# Designing a minibinder for the terminase small subunit

The target is a terminase small subunit, a kind of protein that helps viruses package their DNA. Its site combines two helical stretches with neighbouring loops, and presents hydrocarbon, aromatic and charged side chains.

Target sequence: MAWIRTKENKLYKDAEGNKVDTKDWQNAPVELWNTTTFMEYVAHLNQQKYGRVPINASLQTLRAIMKKDIERFGAEALKIFLEMAVADYRGNARYPTLSYSQARLLYMERFMSVAIEKAQQKAVDEATPQTEYTLEEVVDLF

Starting binder, 64 residues: MSDDEELTEEDLEDASLFIEFESLIRSNPKEAEKSGKKKLKSPKLREFARAAIEFYLDWLEENA

The two are predicted to dock like this:
């Protein structure tokens, strides 16, 4: 089901015209994710791994940085980057979760280029109906 | 919350300090640590950059 966003309305609607929740990362195609969708996804990743959601300082500043990252790297790459960052991070008593800004500080240099490569490969795979995994592909994902 | 909301001058400075700190970590980690400790003494350091610097210095201590 395709989501539709227009400049005039700044609203998300599905192909049937139903209003959609920009927080609903599970059902929204990743290419339409905005900063709200990503914030929900980061919270989900942390809830799953650590049982807690991160506390964000200055939501306005965070959204501005994240919006530029979405534009610069693309939503799929950013999603993969966050998955890699949360998977690698080991929390401690003072910082039990990994917020978006913390992920940037620790992992941007190490993970973003790989995340971009994985996002490009995924786009190629979806354009060429290839659904089988290879051992090399699985290893690269980790 | 709207992605189009305009930042205040203070929010822009906060974001700029965070980006500068990130860049310093990459280029000169020892200077990033020194600069971070100095910046934390300033009451002008706002929430976003302050939290980031505090986190990074704690991470260094735990992983040194």
């Amino acid at each position: 089901m395709a989501w539709i966003r227009t400049k005039e309305n700044k609203l998300y609607k599905d192909a049937e015209g139903n209003k959609v929740d920009t927080k609903d990362w599970q059902n929204a195609p990743v290419e339409l994710w905005n900063t709200t969708t990503f914030m929900e996804y980061v919270a989900h990743l942390n809830q799953q791994k650590y049982g807690r959601v991160p506390i964000n300082a200055s939501l306005q500043t965070l959204r501005a940085i994240m919006k530029k990252d979405i534009e610069r790297f693309g939503a799929e790459a950013l999603k993969i980057f966050l998955e890699m960052a949360v998977a690698d991070y080991r929390g401690n008593a003072r910082y039990p979760t990994l917020s978006y800004s913390q992920a940037r500080l620790l992992y941007m240099e190490r993970f973003m280029s790989v995340a971009i490569e994985k996002a490009q490969q995924k786009a190629v795979d979806e354009a060429t109906p290839q659904t089988e995994y290879t051992l090399e592909e699985v290893v690269d994902l980790f | 919350m709207s992605d189009d909301e305009e930042l205040t001058e203070e929010d822009l400075e906060d974001a700029s300090l965070f980006i500068e700190f990130e860049s310093l970590i990459r280029s000169n980690p020892k200077e990033a640590e020194k600069s971070g400790k100095k910046k934390l003494k300033s009451p002008k350091l706002r929430e976003f950059a302050r939290a980031a610097i505090e986190f990074y210095l704690d991470w260094l201590e735990e992983n040194a």

All structures and outcomes here are computed predictions, which real binding may not match. Each trial makes substitutions in the baseline, the best binder so far, and only an improvement replaces it. Because substitutions come in groups, their individual roles are inferences.

## The helical face

True or false: changing aspartate 4 to glutamine, phenylalanine 18 to leucine and glutamate 22 to arginine boosts affinity. False; predicted affinity falls. In the binder's first helix, Leu18 keeps target Ile65 and Leu105 but loses the ring's contacts with Ser101 and Arg104. Arg22 replaces a salt bridge to target Arg104 with a potentially repulsive positive charge.

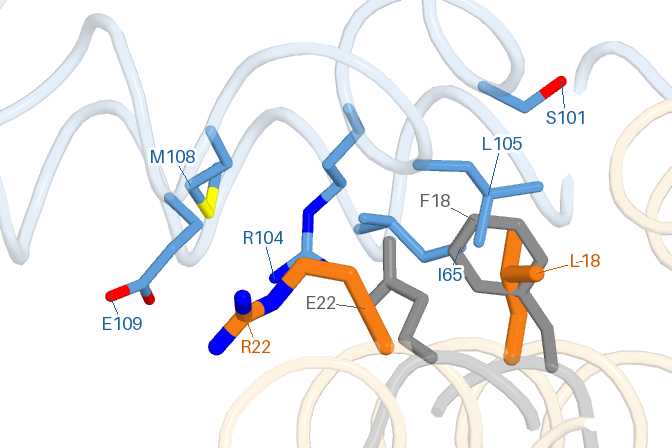
Phenylalanine 18 to leucine and glutamate 22 to arginine near target Ile65, Arg104 and Leu105, with old side chains gray, new ones orange and target residues blue. These views use one predicted model apiece and draw its polar contacts as dashes; some don't hold up in repeat predictions, and the text doesn't count them.

Is changing glutamate 5 to arginine, alanine 15 to lysine and phenylalanine 48 to asparagine harmful or helpful? Very harmful, by prediction. Phe48, in the binder's third helix, lies against target Ser58, Thr61, Leu62, Ile65 and Ser101. Small, polar Asn48 keeps only Ser58 and Thr61, probably leaving greasy surface uncovered. Binder Arg5 gains a hydrogen bond to target Gln60, and Lys15 retains target Ile65.

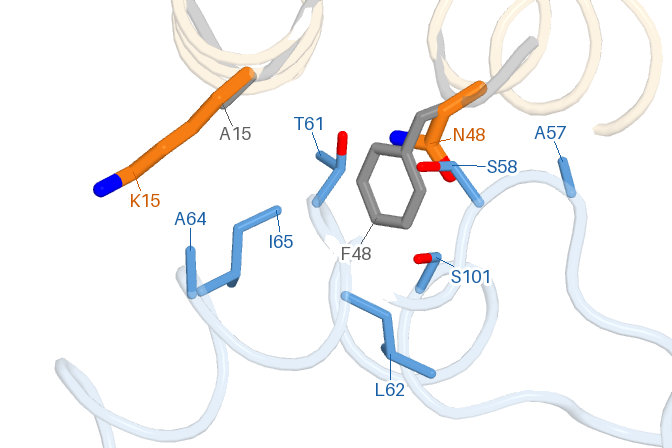
Phenylalanine 48 to asparagine and alanine 15 to lysine near target Thr61, Leu62 and Ile65.

How does changing aspartate 3 to glutamate, glutamate 5 to tyrosine and phenylalanine 55 to leucine alter recognition? Predicted recognition worsens sharply. No reliable placement emerges, so the new contacts are unknown. The baseline's Phe55 nestles among target Tyr89, Tyr95, Gln102 and Leu106, where a flat ring may fit better than a branched chain.

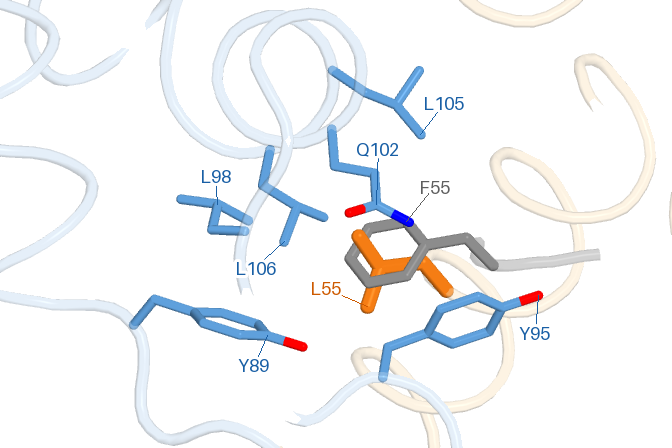
Phenylalanine 55 to leucine near target Tyr89, Tyr95, Gln102 and Leu106.

## The amino-terminal loop and the third helix

With serine 2 to phenylalanine and aspartate 11 to glutamate, is the binder stronger or weaker? Stronger, as modelled, and it becomes the baseline. Phe2 rests on target Asn9, whereas serine had no steady partner, and Glu11 only grazes the target, as aspartate did. Elsewhere, binder Asp58 gains a salt bridge to target Arg94.

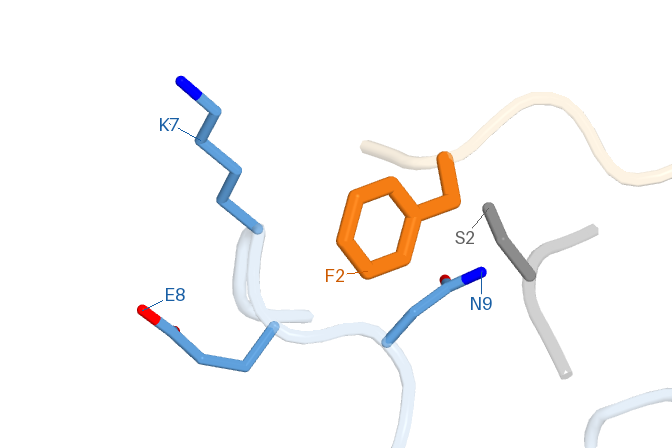
Serine 2 to phenylalanine near target Lys7, Glu8 and Asn9, with the old binder overlaid on the new pose.

Where do phenylalanine 2 to tryptophan, glutamate 5 to arginine and phenylalanine 48 to histidine leave the binder? Behind the baseline in predicted binding. His48 hydrogen-bonds to target Ser101 but abandons Leu62 and Ile65, suggesting that a polar ring suits this patch poorly. Binder Trp2 leaves target Asn9, and Arg5 trades target Ala64 and Lys67 for Gln60.

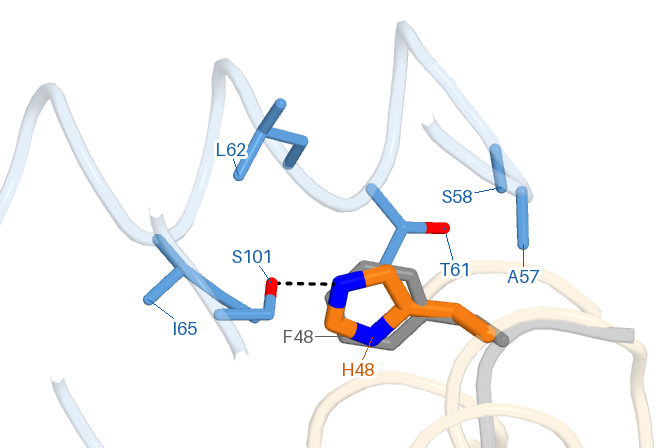
Phenylalanine 48 to histidine near target Leu62, Ile65 and Ser101.

True or false: changing phenylalanine 2 to serine and leucine 17 to threonine boosts affinity. False; predicted affinity stays about level, so the baseline stands. Position 2 loses its contact with target Asn9, and position 17 has no steady partner either way. The ring at position 2 therefore looks dispensable.

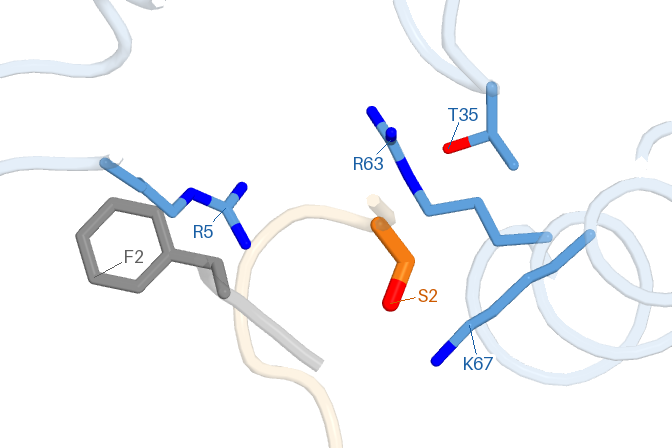
Phenylalanine 2 to serine near target Arg5, Thr35, Arg63 and Lys67, with the old binder overlaid on the new pose.

Is changing glutamate 47 to lysine and alanine 52 to isoleucine harmful or helpful? Harmful, in the prediction. Lys47 gives up target Ala57. Ile52 presses on target Leu105, which alanine only brushed, but binder Phe48 loses target Ile65 and Ser101. The extra bulk may prop the helix away.

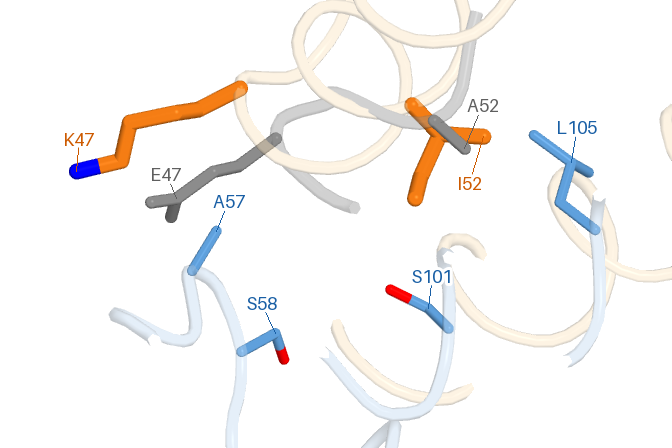
Alanine 52 to isoleucine and glutamate 47 to lysine near target Ala57 and Leu105.

How does changing glutamate 5 to valine, glutamate 22 to arginine and isoleucine 25 to valine alter recognition? It is predicted to deteriorate greatly. Val5 exchanges target Lys67 for Gln60 and Arg63, while position 25 still only skims target Leu105. Arg22 again brings positive charge beside target Arg104, a plausible liability.

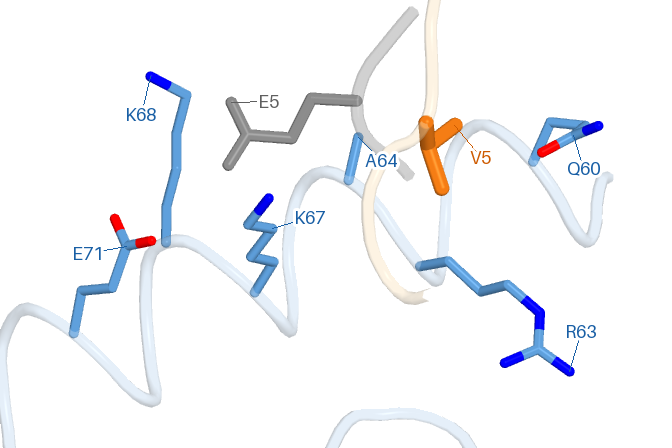
Glutamate 5 to valine near target Gln60, Arg63, Ala64 and Lys67.

With alanine 15 to glutamine and alanine 52 to leucine, is the binder stronger or weaker? Weaker, as computed. The larger side chains reach target Ile65 and Leu105 respectively, but the binder shifts and its Phe48 loses Ile65. These alanines may be useful because they allow a close approach.

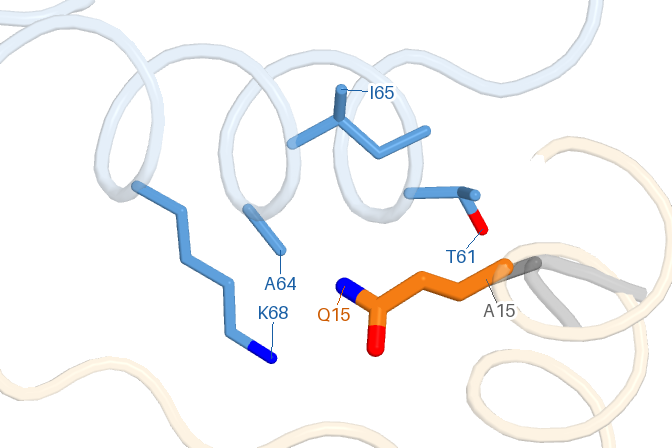
Alanine 15 to glutamine near target Thr61, Ala64 and Ile65.

## The aromatic contacts and their neighbours

Where do glutamate 22 to asparagine, glutamate 47 to tyrosine and phenylalanine 55 to threonine leave the binder? Far behind in predicted binding. Thr55 hydrogen-bonds to target Gln102 but loses Tyr89 and Tyr95, probably a poor exchange, and the binder shifts. Asn22 reduces the salt bridge with target Arg104 to a hydrogen bond, while Tyr47 keeps target Ala57.

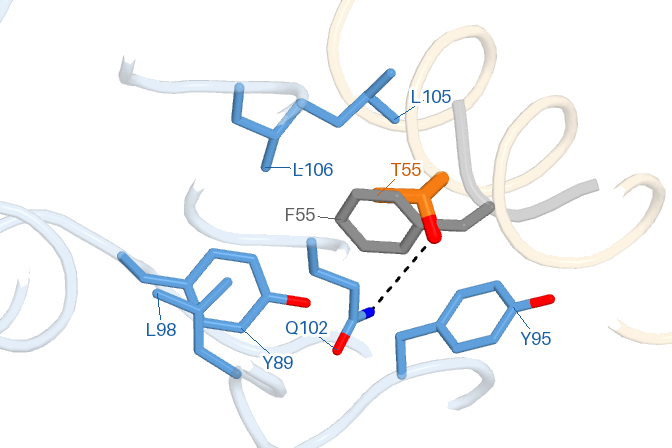
Phenylalanine 55 to threonine near target Tyr89, Tyr95 and Gln102.

True or false: changing aspartate 4 to methionine, phenylalanine 48 to threonine and tryptophan 59 to leucine boosts affinity. False; expected affinity drops. Thr48 retains only target Thr61, apparently too short to span the patch, and the binder moves. Met4 loses a hydrogen bond to target Asn9, while Leu59 still meets target Leu106.

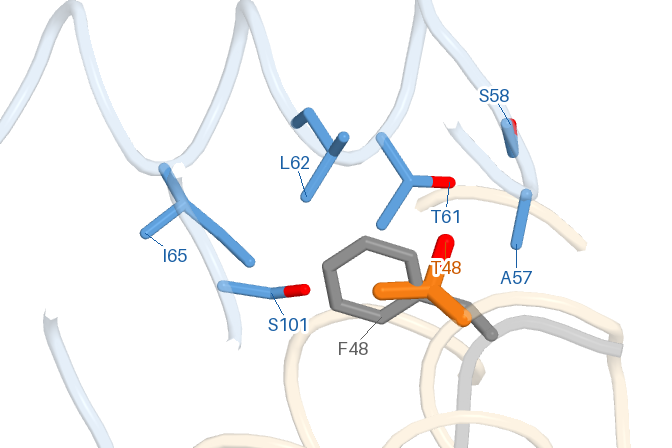
Phenylalanine 48 to threonine near target Thr61, Leu62 and Ile65.

Is changing phenylalanine 2 to tryptophan, glutamate 5 to isoleucine and phenylalanine 18 to tryptophan harmful or helpful? Harmful, as modelled. Trp18 keeps phenylalanine's partners and hydrogen-bonds to target Ser101, while Trp2 and Ile5 find new contacts. Binder Phe48 loses Ser101, and binder Asp58 its hydrogen bond to target Asn92, but the contacts offer no clear explanation.

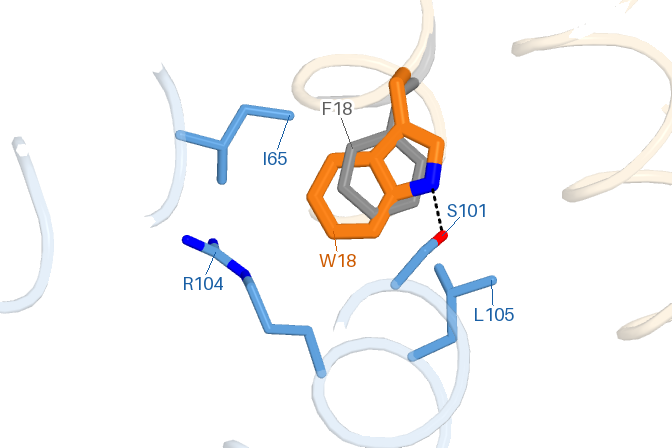
Phenylalanine 18 to tryptophan near target Ile65, Ser101, Arg104 and Leu105.

How does changing glutamate 22 to tryptophan, phenylalanine 55 to tyrosine and aspartate 58 to glutamate alter recognition? Predicted recognition is much worse, with no dependable binding position. The baseline's Asp58 engages target Asn92, Arg94 and Tyr95, next to its Phe55. Lengthening the acid or adding a hydroxyl could upset that fit, though bulky Trp22 may equally be responsible.

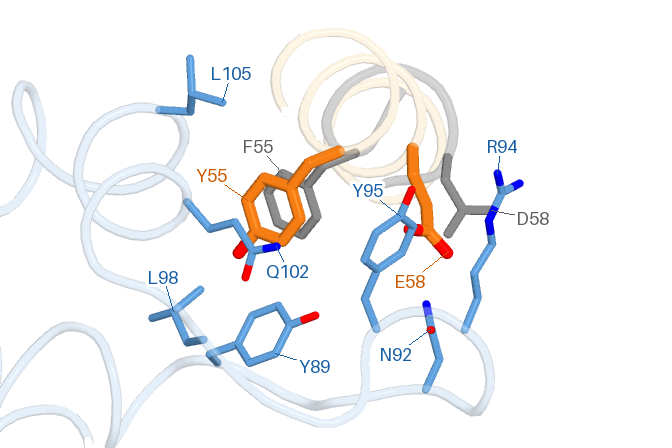
Phenylalanine 55 to tyrosine and aspartate 58 to glutamate near target Tyr89, Asn92, Arg94 and Tyr95, with the variant overlaid on the earlier pose.

With aspartate 3 to glutamate, glutamate 11 to tyrosine and alanine 52 to leucine, is the binder stronger or weaker? Much weaker, by prediction. Tyr11 settles on target Gln60 and Leu52 on target Ser101 and Leu105, all barely reached at best before. The binder shifts and its Glu47 leaves target Ala57, again suggesting crowding.

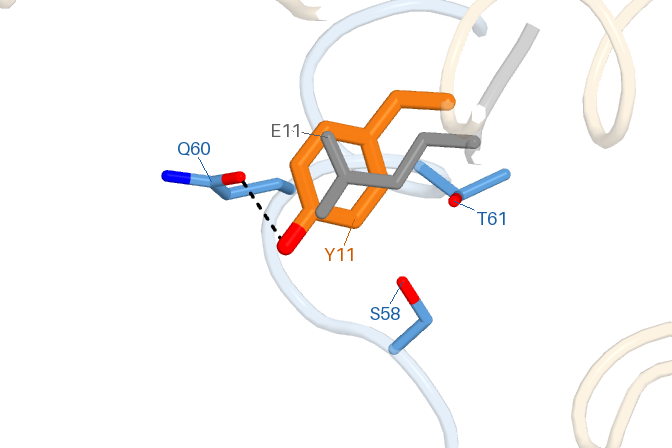
Glutamate 11 to tyrosine near target Ser58, Gln60 and Thr61.

## Around target Ser101 and Arg104

Where do aspartate 3 to asparagine, phenylalanine 18 to tyrosine and isoleucine 19 to leucine leave the binder? Ahead in predicted binding, making this the baseline. Tyr18 preserves the ring's packing, and its hydroxyl can account for a new hydrogen bond to the backbone of target Ser101. Asn3 and Leu19 make only glancing contact, so tyrosine is the likeliest contributor.

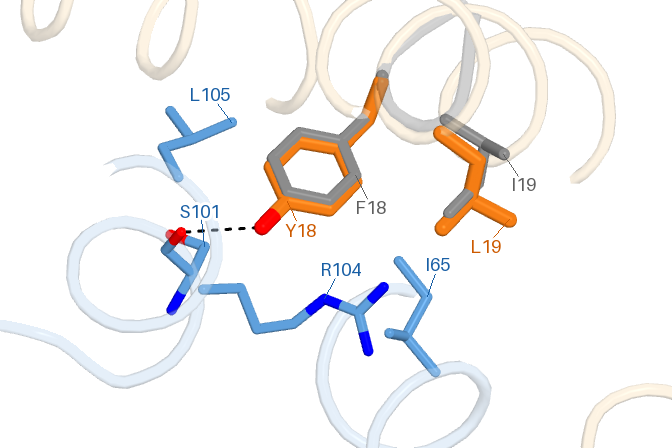
Phenylalanine 18 to tyrosine and isoleucine 19 to leucine near target Ile65, Ser101, Arg104 and Leu105.

True or false: changing arginine 26 to glutamate and phenylalanine 48 to arginine boosts affinity. False; computed affinity falls steeply. Arg48 hydrogen-bonds to target Ala57, Ser58 and Ser101 but loses Thr61 and Ile65, placing charge on a partly greasy surface. Glu26 scarcely reaches target Glu109, where arginine rested.

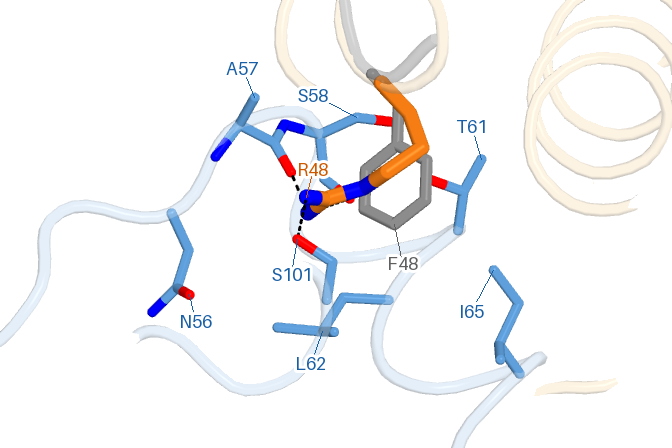
Phenylalanine 48 to arginine near target Ala57, Ser58, Ile65 and Ser101.

Is changing glutamate 22 to glycine, alanine 51 to aspartate and leucine 60 to alanine harmful or helpful? Helpful, by prediction, and the substitutions are kept. Gly22 surrenders the salt bridge to target Arg104, while binder Arg26 gains target Met108 despite nearing Arg104's like charge. Asp51 only brushes target Ala57, and Ala60 has no steady partner. The contacts leave the gain unexplained.

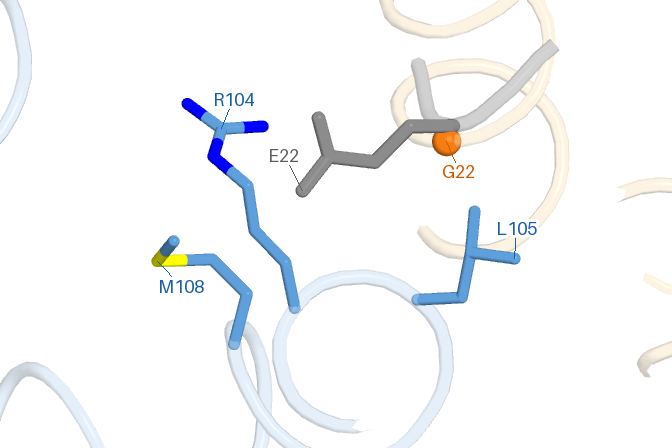
Glutamate 22 to glycine near target Arg104, Leu105 and Met108.

## What the target wants

This last variant is the best overall, predicted to bind far better than the start, with a confidently modelled interface. It carries Phe2, Asn3, Glu11, Tyr18, Leu19, Gly22, Asp51 and Ala60.

Final binder: MFNDEELTEEELEDASLYLEFGSLIRSNPKEAEKSGKKKLKSPKLREFARDAIEFYLDWAEENA

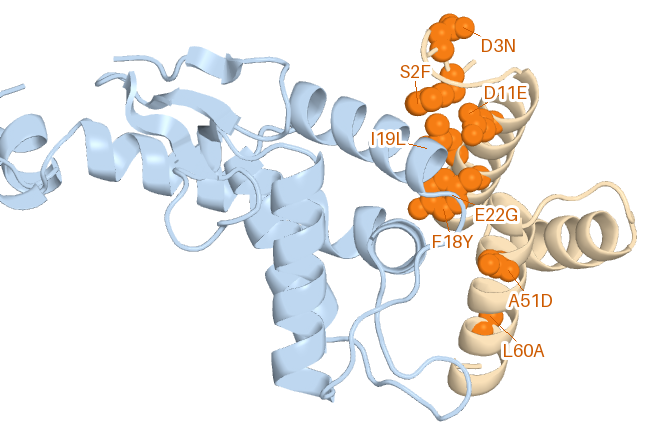
The final complex, with the target pale blue, the binder pale orange and side chains that differ from the start as orange spheres.

The predictions favor an interface built on aromatic rings. Binder Phe48 covers target Thr61, Leu62 and Ile65, and binder Phe55 fits among target Tyr89, Tyr95, Gln102 and Leu106. Binder Tyr18 spans target Ile65 and Leu105 while bonding to the Ser101 backbone. At the rim, the favored design retains Asp58 against target Arg94, Trp59 on target Leu106 and Arg26 beside target Glu109.

They also favor small residues at binder positions 15 and 52. Position 22 can do without its salt bridge, but arginine there is best avoided. Above all, the predictions discourage trading Phe48 or Phe55 for smaller or more polar side chains, even ones that add hydrogen bonds.